Engineer: The target is UPF0319 protein VV0948 from Vibrio vulnificus: ANLTLQKEITPQIVNGEGVTLQEVHNGNRIELKPGHNQIAVTIGQIVFEDGKRRKFDSQPLLLEFVAKPEQALTLEYGKFRTIDDAKKFENNPTVHLTDAQGNPVAFTMVQLYKGGLQGFRDYEREVADYNAQKAQKADSAPLVNHDPKAMDLKTAFKEMTRQEQQAFMQWAMQNLK

The starting minibinder is: LAELVYELGEKYQELFDEIEIEIMEYVDENPENYDATLQFLWNFRFAKRDFMKRFRLLLEFAERNQ

Co-folded model of the target and the binder:
């Protein structure tokens, strides 16, 4: 599988490892393994503030999705013009993952927010910390809420891989009563 | 010493951002050379990340020796 990135999107981490210089082909394409992939990207584009050009750099966006063998994927977003638009994007980032036919491909996304000088961030460590925190939550018993979240759980279950579904059902059966 | 390293890091980040703006505009203005200019933009972004990492390491050293 491969992923083509819009010009403003920079791949930072692929499956826990920093992207090397040679891994980006033609300046915008990376190879992905079949199955589950986790990537962190940043968006850098020119915006205008009071008539002057300024570089907007997003926080890292951590995406997770399943790629089919030999699938060609594209990651894009809607460019914007002003610093105010950039602030709106940062509050609610939106990207689009599509296949070669232009059909949406399912993914999850989180934003790894950190203040300070962005050039000093260690994205590998931040992704590793996120994954460790996520694994700690997975070791805890899932909390079942009797609110409308039951509908959200059914949807989440349907979007799991067969392997993930099987693991969840095995855990659930062992923890009945 | 930690303050000096941080201030230099900020100055270099600002410089690199100005250079990156010029490169991005060049890519937009030269669509017939898109593949080559896009590759150059990626190479610049990669080099910037490596350079800034070195300044981060200097700050960590300075903080340990305060």
């Amino acid at each position: 599988a491969n992923l083509t990135l819009q010009k403003e999107i920079t791949p930072q981490i692929v499956n826990g490892e920093g992207v090397t210089l040679q891994e980006v082909h033609n300046g915008n394409r990376i190879e992905l393994k079949p199955g589950h992939n986790q990537i962190a990207v940043t968006i850098g584009q020119i915006v205008f503030e009071d008539g002057k050009r300024r570089k907007f750099d997003s926080q890292p966006l951590l995406l997770e999705f399943v790629a089919k063998p030999e699938q060609a994927l594209t990651l894009e977003y809607g460019k914007f013009r002003t610093i105010d638009d950039a602030k709106k994007f940062e509050n609610n980032p939106t990207v689009h993952l599509t296949d070669a036919q232009g059909n949406p491909v399912a993914f999850t996304m989180v934003q790894l927010y950190k203040g300070g000088l962005q050039g000093f961030r260690d994205y590998e460590r931040e992704v590793a910390d996120y994954n460790a925190q996520k694994a700690q939550k997975a070791d805890s018993a899932p909390l079942v809420n009797h609110d409308p979240k039951a509908m959200d759980l059914k949807t989440a279950f349907k979007e799991m891989t067969r392997q993930e579904q099987q693991a969840f059902m095995q855990w659930a059966m062992q923890n009945l009563k | 010493l930690a303050e000096l390293v941080y201030e230099l890091g900020e100055k270099y980040q600002e410089l690199f951002d100005e250079i990156e703006i010029e490169i991005m505009e060049y890519v937009d203005e030269n669509p017939e050379n898109y593949d080559a200019t896009l590759q150059f933009l990626w190479n610049f972004r990669f080099a910037k990340r490596d350079f800034m990492k070195r300044f981060r390491l200097l700050l960590e050293f300075a903080e340990r020796n305060q």

Analyst: All structures and binding changes here are computational predictions, not experimental observations.

Engineer: What does G9Q+Q39M+R56W do to the binder?

Analyst: It is predicted to be severely damaging. In helix 2, binder Q39 and R56 trade hydrogen bonds to the target backbone for packing alone, and the salt bridge from R56 to target D122 disappears. In helix 1, Q9 settles against target F120, but its neighbors lose contacts with target L117. Lost polar bonds may contribute, though no single change can be blamed.

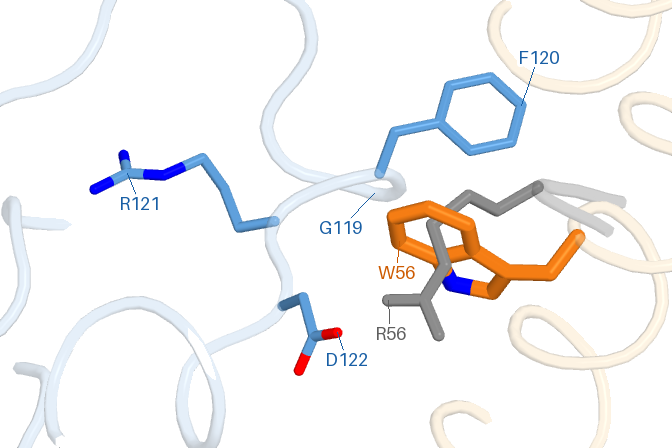
R56W is shown near target F120, R121 and D122, with the old side chain gray, the new one orange and target residues blue. Here and below, any dashes link polar atoms that lie close in one sampled model; the text follows the consensus of the predictions, so the two can differ.

Engineer: What about F46I, in helix 2?

Analyst: It is predicted to bind more weakly, with some doubt. The phenylalanine lies against target T20 and L21, whereas isoleucine reaches only L21, so the ring may cover this patch better. The starting design remains the parent sequence.

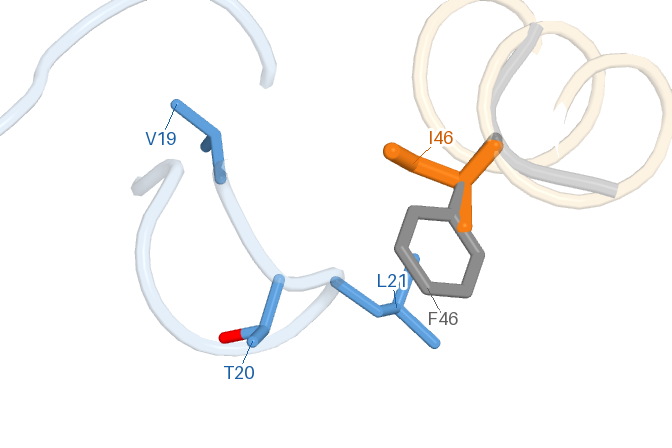
F46I is shown beside target V19, T20 and L21.

Engineer: And F55L, farther along that helix?

Analyst: That is predicted to be neutral, and it is not kept. Both side chains rest on target F120, suggesting that this hydrophobic contact needs no aromatic ring from the binder.

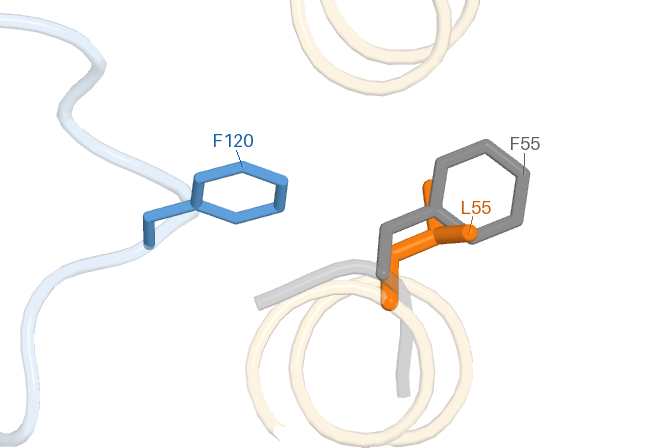
F55L appears with target F120.

Engineer: How does W42M, in helix 2, fare?

Analyst: It is expected to enhance affinity, and this design becomes the parent sequence. Methionine keeps the contacts with target T10, P11, V24 and G27 while giving up V19 and L21, including a hydrogen bond to the L21 backbone. Binder Q39 gains packing against target N26. A slimmer, flexible side chain may fit more comfortably, even though it touches less.

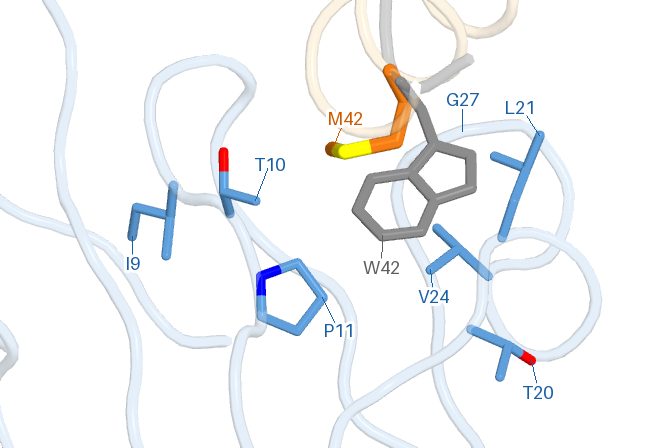
W42M is shown among target T10, P11, L21, V24 and G27.

Engineer: What if that position then takes M42Y?

Analyst: The change is predicted to be deleterious, so methionine stays. Tyrosine hydrogen-bonds to the backbone of target I9 and meets G27 and N28, but leaves T10, P11 and V24. With both aromatics faring worse than methionine, the site seems to prefer a pliable nonpolar chain.

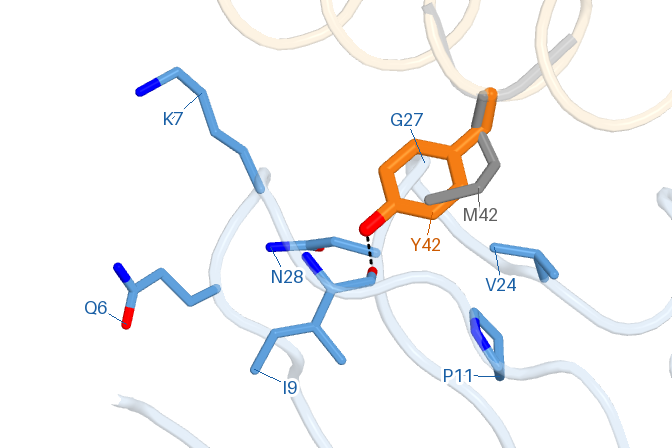
M42Y appears with target I9, P11, V24, G27 and N28.

Engineer: And L38H, a turn earlier?

Analyst: Histidine is expected to reduce affinity. It touches target K7, G27 and N28 just as leucine does, so its own contacts do not explain the result. Packing lost elsewhere, including binder M42 against target V24, may play a part.

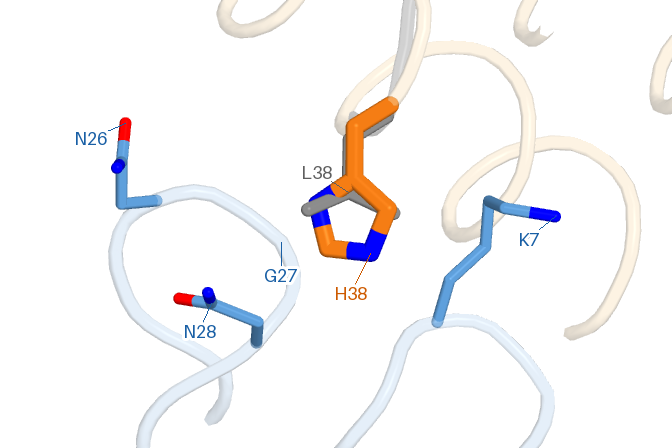
L38H is shown near target K7, G27 and N28.

Engineer: What happens with D17E, in helix 1?

Analyst: This design is predicted to bind slightly more weakly. Glutamate still touches target K55 and remains near the like-charged D57, but the salt bridge to K55 is gone. The extra length probably misplaces the charge.

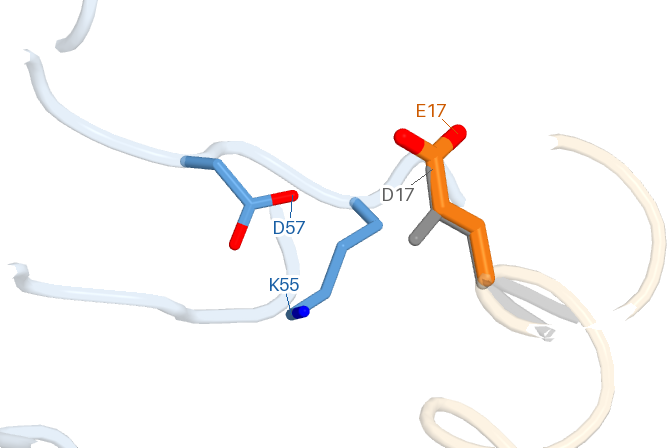
D17E appears beside target K55 and D57.

Engineer: How about Y6L, early in helix 1?

Analyst: It is predicted to be tolerated, without a gain. Leucine keeps contact with target F120 but loses the tyrosine's packing and backbone hydrogen bond at target L117. Those interactions appear dispensable.

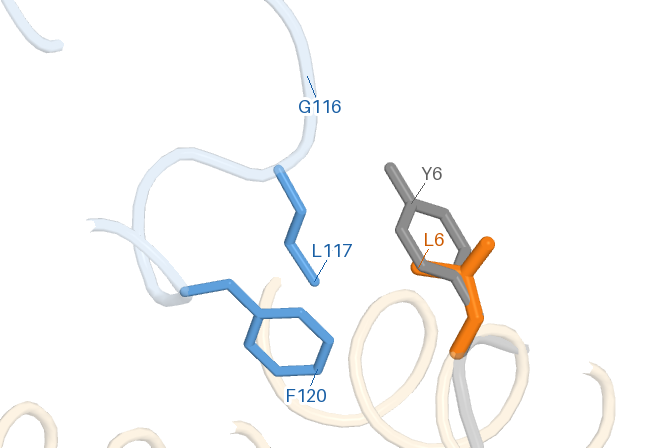
Y6L is shown with target G116, L117 and F120.

Engineer: And E25I, late in that helix?

Analyst: The predicted effect is neutral. Isoleucine still lies against target I46 but loses target R53, salt bridge included. Binder E22 also pairs with R53, which may soften the loss.

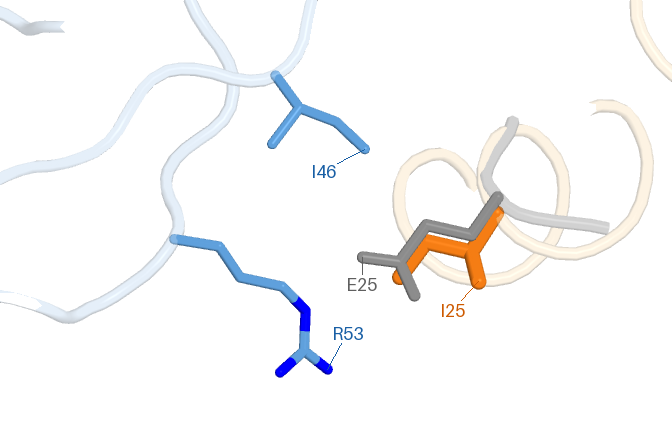
E25I appears near target I46 and R53.

Engineer: What does E10S do in helix 1?

Analyst: It is predicted to be damaging. Serine still touches target L117, though its short side chain may cover it less well. Elsewhere, binder R56 and E60 come near like charges, but E60 also gains a salt bridge to target R125, so the cause is unclear.

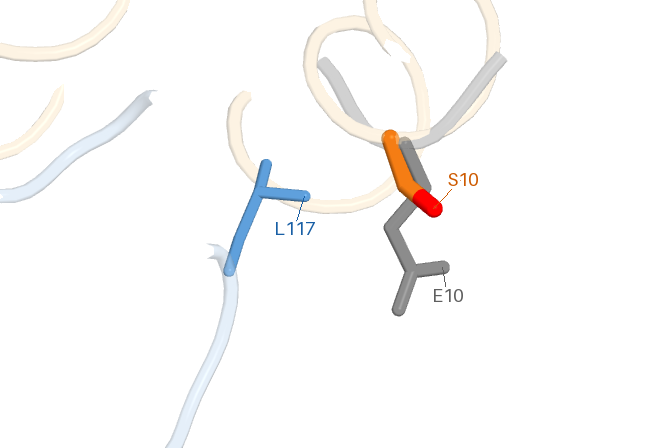
E10S is shown beside target L117.

Engineer: How does E25V+R45K+R49T compare?

Analyst: Together these are expected to reduce affinity. In helix 1, V25 only grazes target I46 and R53. In helix 2, K45 keeps the hydrogen bond to the target K7 backbone and adds one to T10, while T49 loses the arginine's bond to the target V19 backbone and finds no stable partner. The shortened side chains at 25 and 49 may be responsible, but neither change is isolated.

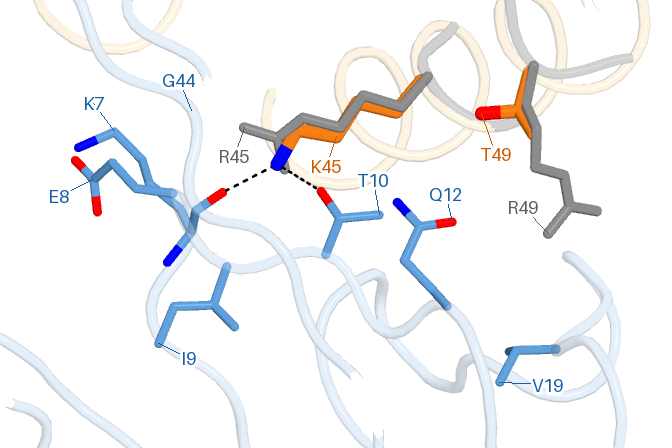
R45K+R49T is shown with target K7, T10, Q12 and V19.

Engineer: What about F46L?

Analyst: Weaker binding is predicted. In the parent sequence, which still carries only W42M, F46 spans target V19, T20, L21 and V24. Leucine, like isoleucine earlier, meets only L21, suggesting that this largely hydrophobic patch needs a broad ring.

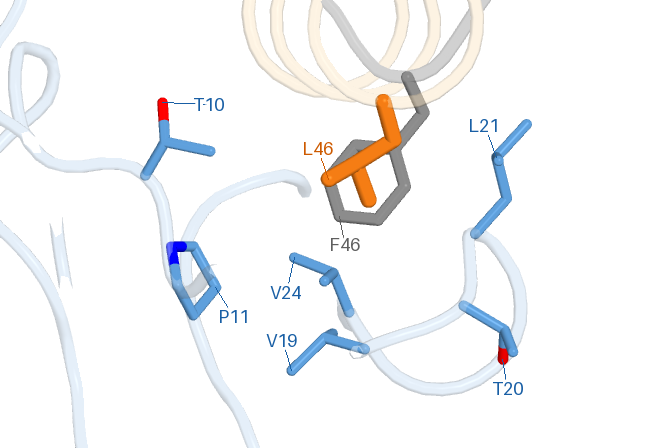
F46L appears among target V19, T20, L21 and V24.

Engineer: And M24Q+F55L+L59H?

Analyst: This design is predicted to bind more tightly and becomes the parent sequence. In helix 1, Q24 keeps contact with target I46, gives up Q45 and K55, and hydrogen-bonds to the G44 backbone. In helix 2, L55 and H59 both stay against target F120. Since F55L alone is predicted to be neutral, the new hydrogen bond is a plausible cause, but M24Q cannot be separated from L59H.

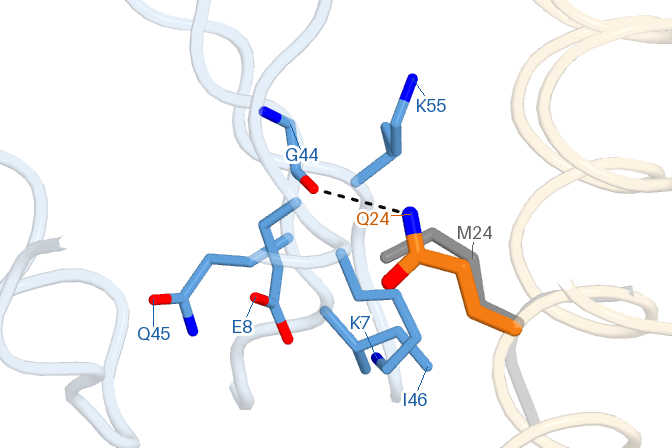
M24Q is shown near target G44, Q45, I46 and K55.

Engineer: What follows from the charge reversal R49E, in helix 2?

Analyst: It is predicted to be slightly beneficial and joins the parent sequence. The arginine's hydrogen bond to the backbone of target V19 gives way to one with target Q12. A carboxylate is a good acceptor for a glutamine amide, which may explain the small gain.

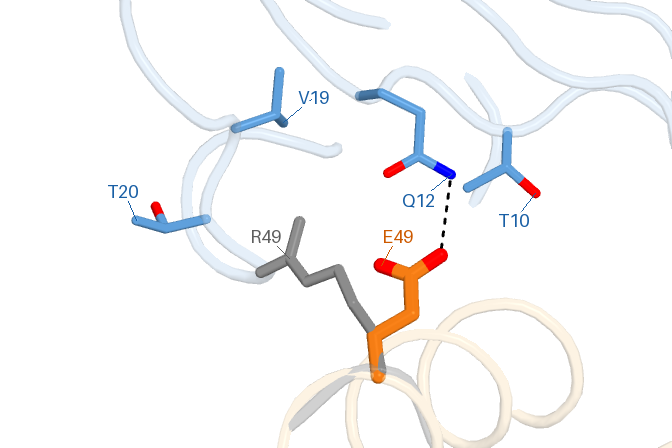
R49E appears with target T10, Q12, V19 and T20.

Engineer: How does E10Y fare?

Analyst: It is predicted to be neutral, so glutamate stays. Tyrosine keeps the packing against target L117 and adds a hydrogen bond to its backbone, a reminder that an extra bond need not bring a net benefit.

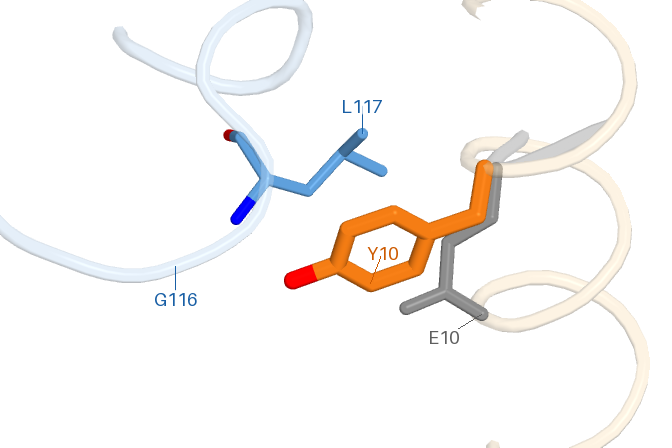
E10Y is shown beside target G116 and L117.

Engineer: And L41Y+R45Y+F46N, all in helix 2?

Analyst: That combination is expected to reduce affinity sharply. Binder position 41 loses target K7. Y45 stays against target T10 and bonds to Q12, but lacks the arginine's hydrogen bonds to K7 and T10. N46 merely brushes target L21, and binder Q24 loses its bond to target G44. Uncovering the hydrophobic patch fits the other results at position 46, though any of the changes may contribute.

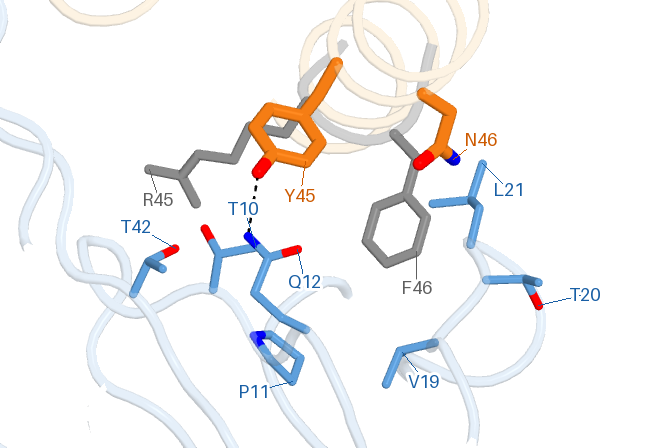
R45Y+F46N appears among target T10, Q12, V19, T20 and L21.

Engineer: What about E10I?

Analyst: Isoleucine is predicted to be tolerated, with no advantage, and it too rests on target L117. With glutamate, tyrosine and isoleucine comparable and serine worse, bulk seems to matter more here than charge.

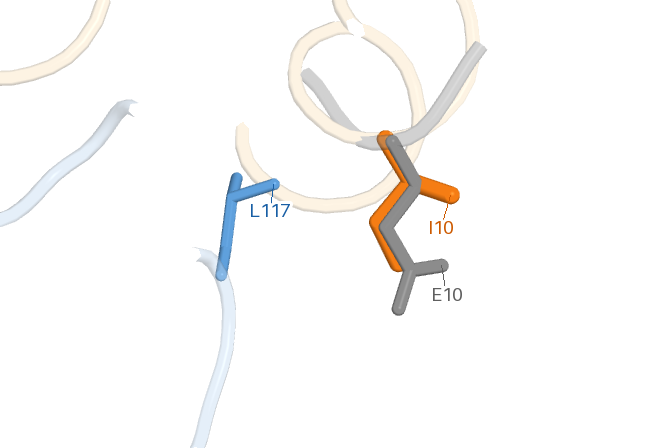
E10I is shown with target L117.

Engineer: And Q13E, in helix 1?

Analyst: Affinity is expected to stay about the same, and the change is not kept. Glutamate preserves both the packing against target L117 and the hydrogen bond to the G119 backbone, presumably because the two side chains share a similar shape and an acceptor oxygen.

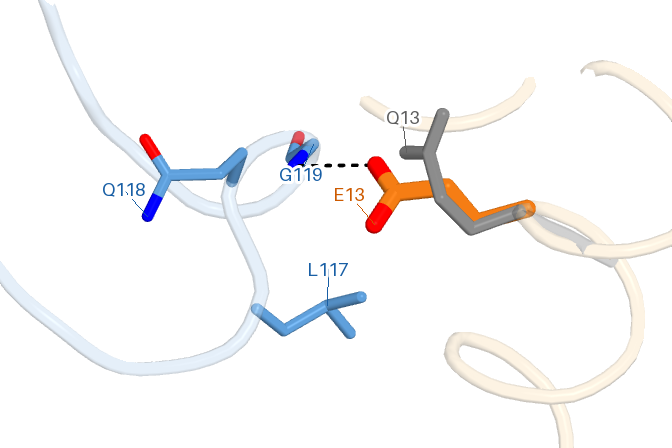
Q13E appears near target L117, Q118 and G119.

Engineer: Which design is best overall?

Analyst: The one carrying M24Q+W42M+R49E+F55L+L59H. It is predicted to bind far more tightly than the start, with a confidently modelled interface. Its sequence is: LAELVYELGEKYQELFDEIEIEIQEYVDENPENYDATLQFLMNFRFAKEDFMKRLRLLHEFAERNQ

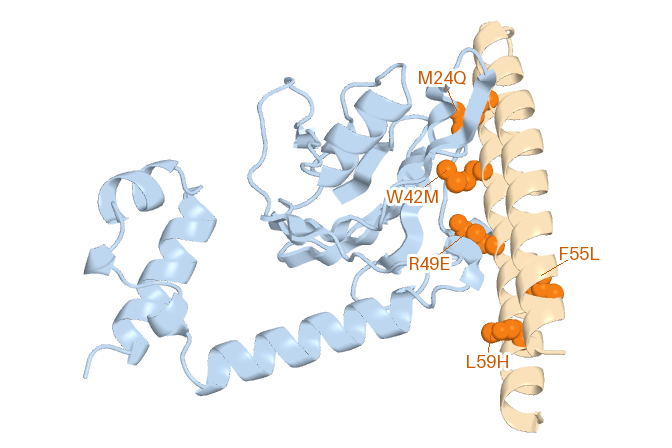
The final complex shows the target in pale blue and the binder in pale orange, with side chains that differ from the start as orange spheres.

Engineer: What does this target want from a binder?

Analyst: In helix 2, the predictions favor leucine at 38, flexible methionine at 42 against target T10, P11 and V24, and phenylalanine at 46 across target V19, T20, L21 and V24. They slightly prefer glutamate at 49, facing target Q12. The favored design also reaches the target backbone through binder Q24, R45 and R56, although the evidence for those comes only from combined changes.

In helix 1, they lean toward aspartate at 17 for target K55, and favor something larger than serine at 10 for target L117. Binder positions 6, 52, 55, 56 and 59 surround target F120, with leucine sufficient at 6 or 55, and positions 13 and 25 also allow some freedom. The predictions disfavor histidine at 38, large aromatics at 42, smaller side chains at 46, and combinations that strip away hydrogen bonds to the target backbone.